User: The target is a barstar (barnase inhibitor) domain-containing protein from Actinomycetes.

Target sequence: MSEREYFACLGRRPGMFVGTASSFHQLTAFLTGYDQHAMRHGGQGLTGWHEWLVGGRGRSCNHAWPGQVLHIALPEGWNNIADLPPKDEKHAIKVLFQLLDEFAAEREASPGAQNSD

Starting nanobody, numbered sequentially: ELQLVESGGGLVQAGGSLTVSCAASGFTSRVYPSGWSRQAPGKERELVAGIGILGRTHYADTVKGRFTISRDNAKNTLYLQMNSLKPEDTAMYYCARDAEVPTDDEYYLYWGQGTQVTVSG

Here is the predicted structure of the unmutated complex.
């Protein structure tokens, strides 16, 4: 199973991975754990993900990557990452996995395809 | 309510160029994955081009290198620039946008009414 397929599975059925509570905050915590395990064991994890989000937004800020995702998903603003209004939370989760799919596809397509100057 | 209105279709000679556009009403500041599909008479609808939330684009092999999708988020408008048009590009062109239904838990793909592009030899 590719990393892109793994993220798609997670996004389709998050309760299968994090129990019945599929909040945005729980999913970002799960993905942070996934990345930290990969860093300790030579996996790819979310290497480059934060930088990719910042680059795609075209704006710099000091938020960690879950805040970057919320800035993209909820440009009108949000108060508490751990207690989003239900409709905003569902939207943020959808956006999270749309962004992960774009990231994984871009990472697969061409980590060494560009030519150097 | 979200409505998608395509425009810019018409008759063009083979080898020519045309830009179609899609304006969304019910505008929000949120950005959604969007795309263009087309349907020729007697054929199934096919995806032509798509653009993701952060601007990653993708194209059907039949149009790659000839068509360019773009989006102006400030105007809530999606564009398809079509160059080197061929008679086989003749179709009704529909814009599509993935958007949340305000009253329910489901996301739906919203479609416009379409704009006709006819390419004569």
């Amino acid at each position: 199973m590719s990393e892109r397929e793994y993220f798609a599975c997670l996004g389709r059925r998050p309760g299968m991975f994090v129990g019945t509570a599929s909040s945005f905050h729980q999913l970002t915590a799960f993905l942070t754990g996934y990345d930290q395990h990969a860093m300790r064991h030579g996996g790819q994890g979310l290497t480059g993900w934060h930088e990719w989000l910042v680059g795609g937004r075209g704006r710099s800020c000091n938020h960690a990557w879950p805040g970057q995702v919320l800035h993209i998903a909820l440009p009108e603003g949000w108060n508490n990452i751990a207690d989003l209004p239900p409709k905003d939370e569902k939207h943020a989760i959808k956006v999270l996995f749309q962004l992960l799919d774009e990231f994984a596809a871009e990472r697969e397509a061409s980590p060494g395809a560009q030519n150097s100057d | 309510e979200l409505q998608l209105v395509e425009s810019g279709g018409g008759l063009v000679q083979a080898g020519g160029s045309l830009t179609v556009s899609c304006a969304a009403s019910g505008f929000t500041s949120r950005v959604y994955p969007s795309g263009w599909s087309r349907q020729a008479p007697g054929k199934e609808r096919e995806l032509v081009a798509g653009i993701g939330i952060l601007g990653r684009t993708h194209y059907a092999d039949t149009v790659k290198g000839r068509f360019t999708i773009s989006r102006d988020n400030a105007k809530n408008t999606l564009y398809l620039q079509m160059n080197s048009l061929k008679p086989e590009d003749t179709a009704m062109y529909y814009c599509a946008r993935d958007a949340e239904v305000p009253t329910d838990d489901e996301y739906y793909l919203y479609w416009g009414q379409g704009t006709q592009v006819t390419v004569s030899g």

Reply: All structures and binding outcomes here are computed predictions, not measurements.

User: The first step changes binder residues Val31 in CDR1 and Tyr108 in CDR3, neither in steady contact with the target. Rate V31T with Y108W: helps, hurts, or neutral?

Reply: It hurts predicted binding. The variant has no reliable pose, and the old contacts don't explain the loss.

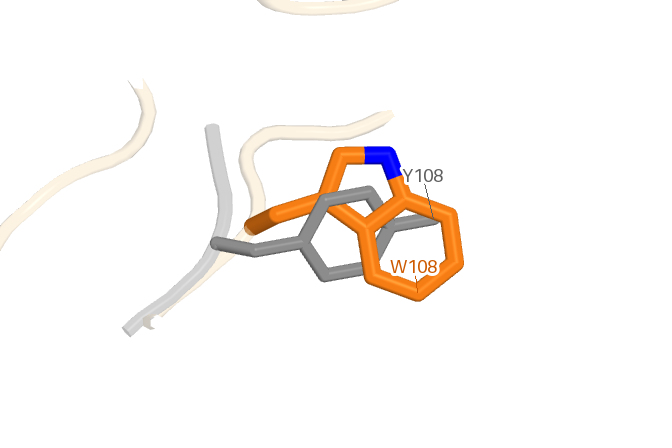
Y108W, with the old side chain gray and the new orange; target residues, blue elsewhere, are too distant to draw. Dashes in these pictures mark polar contacts in a single prediction; the discussion ignores those that don't recur across predictions.

User: Binder His58 in CDR2 and Asp104 in CDR3 also lack steady contacts. Is binding up, down, or flat with H58T and D104G?

Reply: Predicted flat, so the template stays. Neither new residue engages the target, and binder Arg30 stops resting against target Pro75.

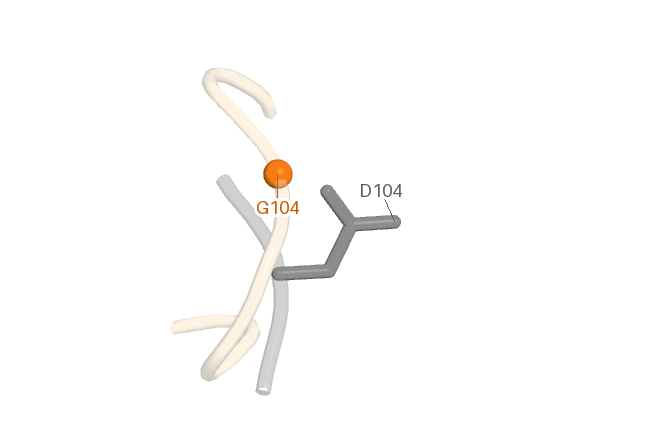
D104G, with no target residue near enough to draw.

User: Binder Arg30 lies against target Pro75 and His91 and forms salt bridges with Glu76 and Asp88. Binder Arg56 meets target Glu102, Ala105 and Glu106, while binder Asp105 has no steady partner. How does R30P, R56E and D105R fare?

Reply: Far worse in the prediction, with no dependable pose. Proline cannot keep those salt bridges, and glutamate probably repels the target's acidic helix, though the effects aren't separated.

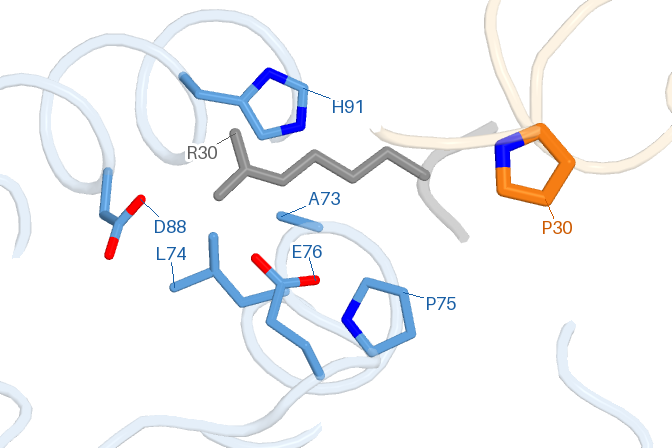
R30P beside target Pro75, Glu76, Asp88 and His91.

User: What would you expect from E100L, at a CDR3 position with no steady contact?

Reply: Expect roughly unchanged binding, so the template stays. Binder Leu100 and Tyr107 now lean on target Arg12, and binder Thr103 hydrogen-bonds to target Arg4 and Asp101, but binder Arg30 loses target Pro75. Added contacts need not mean improvement.

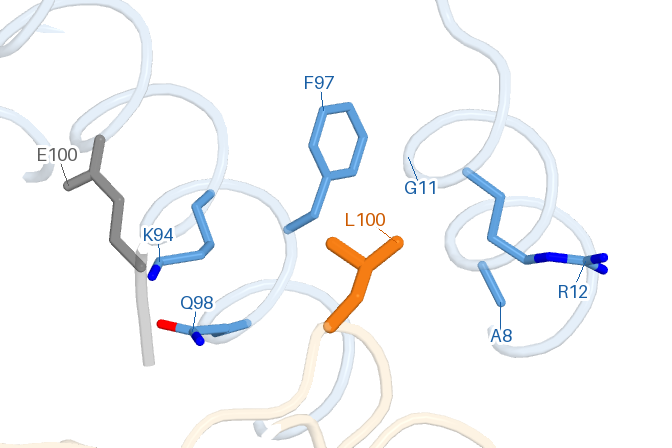
E100L near target Ala8, Arg12, Phe97 and Gln98.

User: Binder Ile53 nestles against target Val95, Gln98 and Leu99, its backbone hydrogen-bonded to Glu102. Binder Asp98 forms a salt bridge with target Lys94 and a hydrogen bond with Gln98. Does I53Y with D98T help, hurt, or do neither?

Reply: It hurts predicted binding badly, leaving the pose uncertain. Tyrosine may be too bulky against this helix, and threonine lacks the charge to pair with lysine.

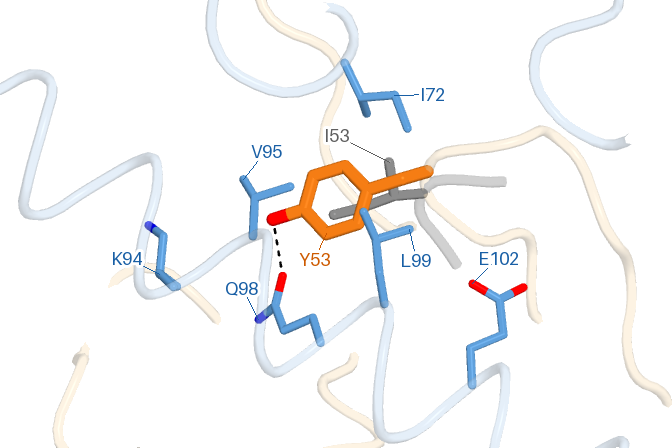
I53Y among target Val95, Gln98, Leu99 and Glu102.

User: Binder Gly55 grazes target Glu102, binder Asp98 holds target Lys94 and Gln98, and binder Pro102 has no steady contact. Up, down, or flat for G55K, D98H and P102Y?

Reply: Down, as modelled, with no clear placement. Losing the salt bridge is one plausible cause, and altered loop shapes are another.

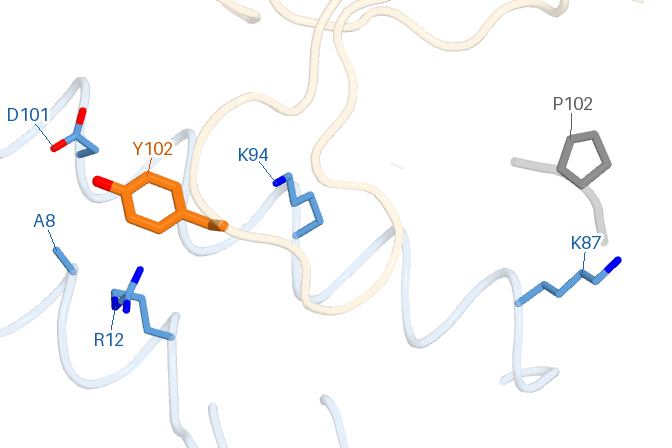
P102Y with target Ala8, Arg12, Lys94 and Asp101.

User: In CDR1, Ser29 brushes target Pro75 and Glu76, and Pro33 rests on target Gln98. How does S29F with P33L compare with the template?

Reply: It is predicted to fare worse, and no trustworthy pose emerges. The larger side chains may crowd the interface, or the loop may need proline's rigidity.

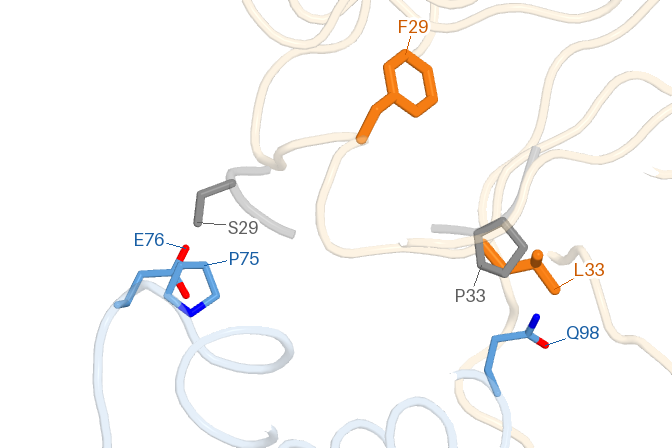
P33L and S29F near target Pro75, Glu76 and Gln98.

User: The template's Glu100, Thr103 and Tyr107 make no steady contacts. What would you expect from E100L, T103Q and Y107L?

Reply: Expect stronger binding, probably, and this becomes the template. Binder Leu100 only skims target Lys94, binder Gln103 skims target Arg4, Ala8 and Asp101, and binder Leu107 has no steady partner. In CDR2, however, the backbones of Leu54, Gly55 and Arg56 gain hydrogen bonds to target Glu102, suggesting better seating. E100L alone is neutral, so the gain seems to need at least one of its companions.

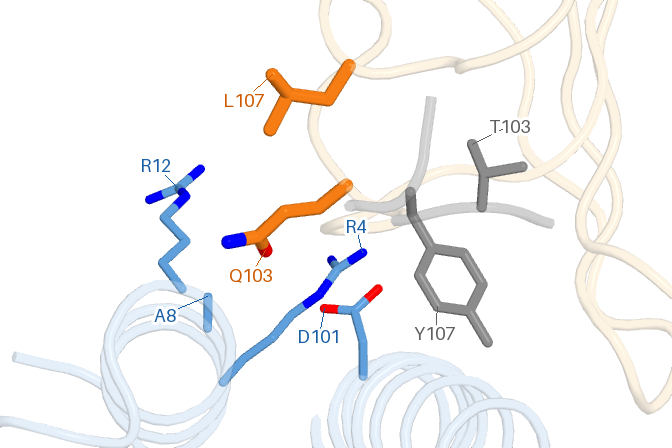
T103Q and Y107L with target Arg4, Ala8, Arg12 and Asp101.

User: Binder Ile53 covers target Val95, Gln98 and Leu99, while binder Leu54 fits against target Trp52, Gly56, Ile72 and Leu99. How do you rate I53V with L54K?

Reply: It hurts greatly in the prediction, with no reliable pose. Lysine would put a charge into a hydrophobic patch, and valine probably fills less of the neighboring surface.

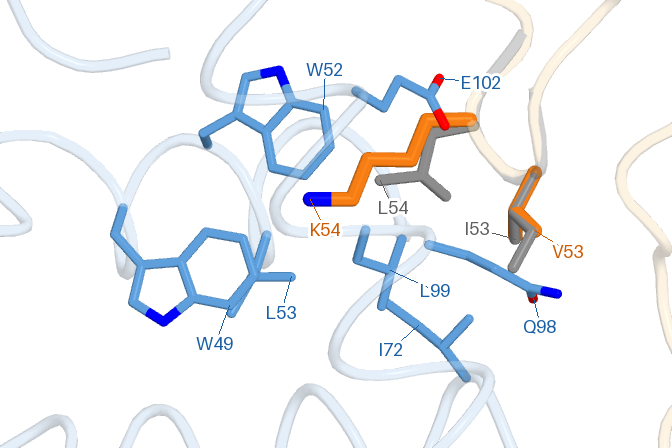
L54K and I53V among target Trp52, Ile72, Gln98 and Leu99.

User: Binder Val31 has no steady contact. Binder Arg56 touches target Glu102 and Ala105 and sits near the target's positive Arg4. Up, down, or flat for V31T with R56S?

Reply: Predicted up, and both enter the template. Binder Ser56 keeps the backbone bond to target Glu102 and adds hydrogen bonds to Glu102 and Glu106. A small hydroxyl likely suits these carboxylates while removing repulsion from target Arg4. Binder Thr31 makes no steady contact, though a contribution cannot be excluded.

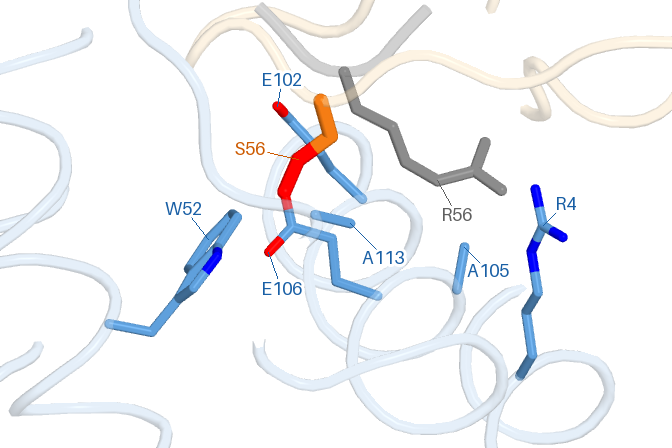
R56S beside target Arg4, Glu102, Ala105 and Glu106.

User: Binder His58 has no steady partner, and binder Pro102 now grazes target Asp101. How does H58Y with P102I fare?

Reply: It fares better computationally and becomes the template. Binder Tyr58 stays unengaged and Ile102 still only grazes, but neighboring Val101 now settles against target Asp101. CDR3 may shift favorably, although the changed residues' own contacts don't explain the gain.

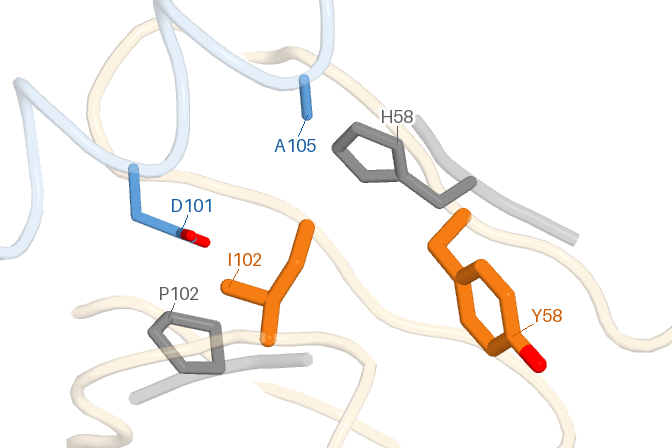
P102I and H58Y with target Asp101 and Ala105.

User: Binder Ile53 still lies on target Val95, Gln98 and Leu99, and binder Asp98 holds target Lys94 and Gln98. What would you expect from I53A with D98Y?

Reply: Expect much weaker binding, likely. The pose is unresolved, but alanine presumably gives up hydrophobic packing while tyrosine forfeits the salt bridge.

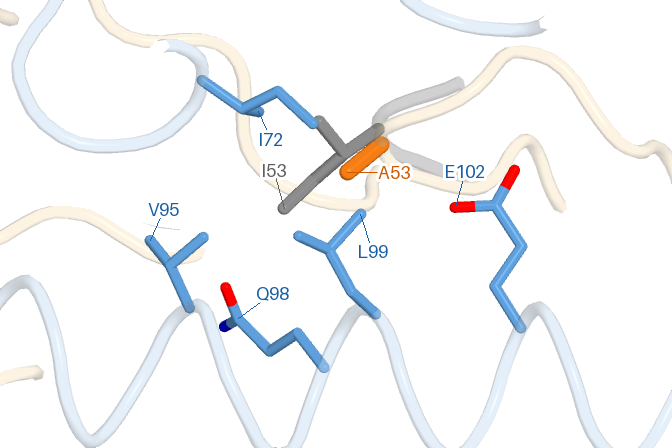
I53A among target Val95, Gln98, Leu99 and Glu102.

User: Binder Leu54 occupies the patch around target Trp52, and binder Gln103 now hydrogen-bonds to target Arg4. Rate L54Y with Q103W: helps, hurts, or neutral?

Reply: It hurts modelled binding severely. Binder Tyr54 keeps the patch and bonds to the backbone of target Leu53 and Arg57, while binder Trp103 rests on target Arg4 and bonds to Asp101 instead. Yet binder Arg30 loses its bridge to target Asp88, gaining a bond to His91, and binder Ile53 loses target Val95. The added bulk may displace these anchors.

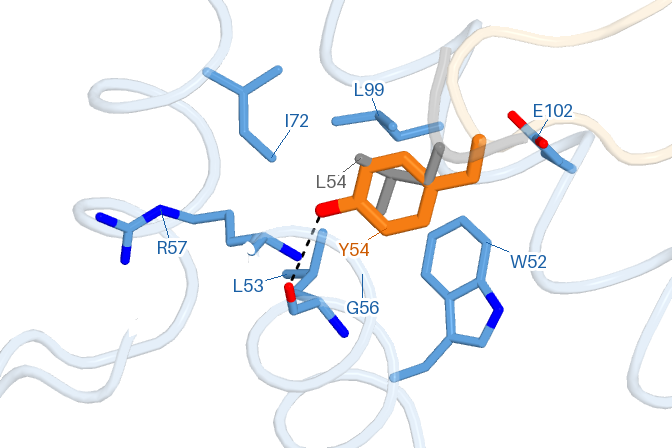
L54Y among target Trp52, Leu53, Arg57 and Ile72.

User: Binder Leu54 sits in that same patch, and binder Ser56 bonds to target Glu102 and Glu106. Up, down, or flat for L54T with S56T?

Reply: Sharply down, by prediction. Binder Thr56 keeps serine's contacts. Binder Thr54 gains a hydrogen bond to target Glu102 but no longer reaches Gly56, Ile72 or Leu99, so lost hydrophobic packing is the likelier cause.

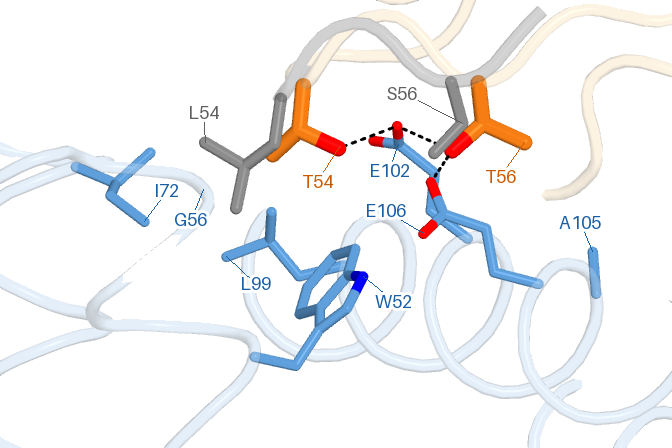
L54T and S56T with target Trp52, Ile72, Leu99, Glu102 and Glu106.

User: Binder Leu107 now lies against target Arg12. How does L107D fare against the template?

Reply: It is predicted to fare better and is carried forward. Binder Asp107 and Asp104 both form salt bridges with target Arg12, and binder Leu100 gains packing against target Ala8 and Gln98. This lone change earns the credit, probably because a carboxylate complements arginine better than leucine does.

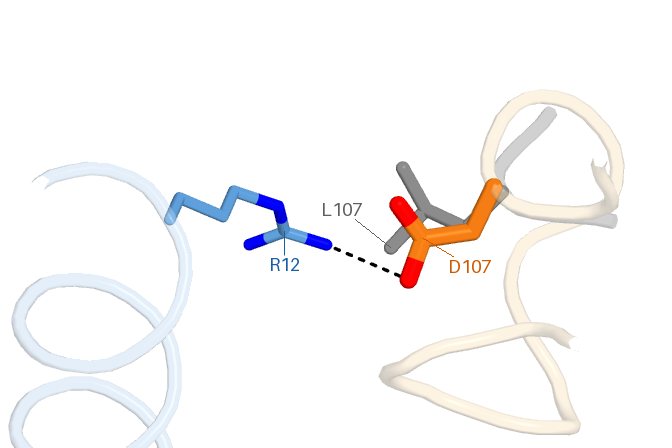
L107D beside target Arg12.

User: Binder Pro33 touches target Gln98, binder Asp98 holds target Lys94 and Gln98, and binder Gln103 bonds to target Arg4. What would you expect from P33Y, D98R and Q103W?

Reply: Expect far weaker binding, with no convincing pose. Arginine probably repels target Lys94, and the two aromatic rings may add crowding.

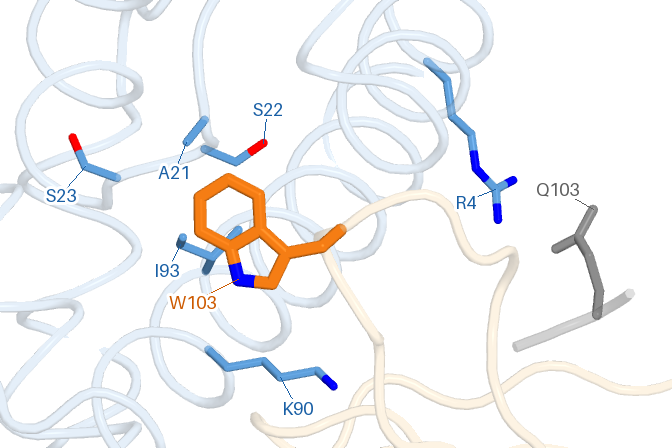
Q103W with target Arg4, Ser22, Lys90 and Ile93.

User: Which design comes out best overall?

Reply: The template carrying V31T, R56S, H58Y, E100L, P102I, T103Q and Y107D, the last by way of leucine. It has a confidently modelled interface and is predicted to bind far better than the start.

Its sequence: ELQLVESGGGLVQAGGSLTVSCAASGFTSRTYPSGWSRQAPGKERELVAGIGILGSTYYADTVKGRFTISRDNAKNTLYLQMNSLKPEDTAMYYCARDALVIQDDEDYLYWGQGTQVTVSG

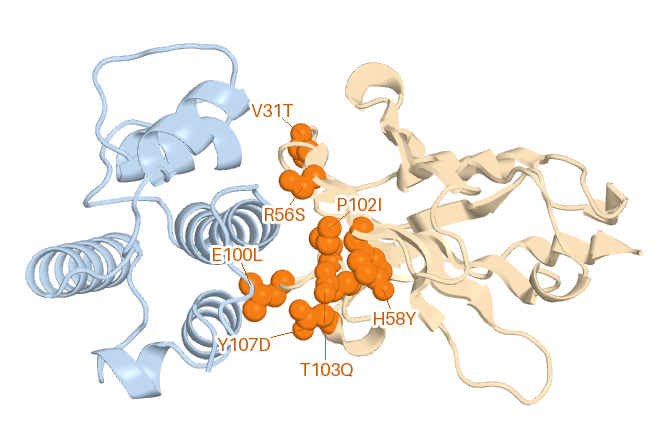
The whole complex, with the target pale blue, the binder pale orange and side chains that differ from the start as orange spheres.

User: What does this target want from a binder?

Reply: In CDR2, the predictions favor medium-sized aliphatic side chains: Ile53 against target Val95 and Leu99, and Leu54 against target Trp52 and Ile72. That loop's backbone bonds to target Glu102, and its small, polar Ser56 also reaches target Glu106.

Around this core, they favor complementary charges: binder Arg30 for target Glu76 and Asp88, binder Asp98 for target Lys94, and binder Asp104 and Asp107 for target Arg12. Binder Pro33, Leu100 and Val101 add nonpolar packing, and binder Gln103 bonds to target Arg4.

They disfavor resizing binder Ile53, making Leu54 charged, polar or aromatic, enlarging Pro33, or removing the charges that Arg30 and Asp98 supply. Those changes always come with others, so each warning is an inference.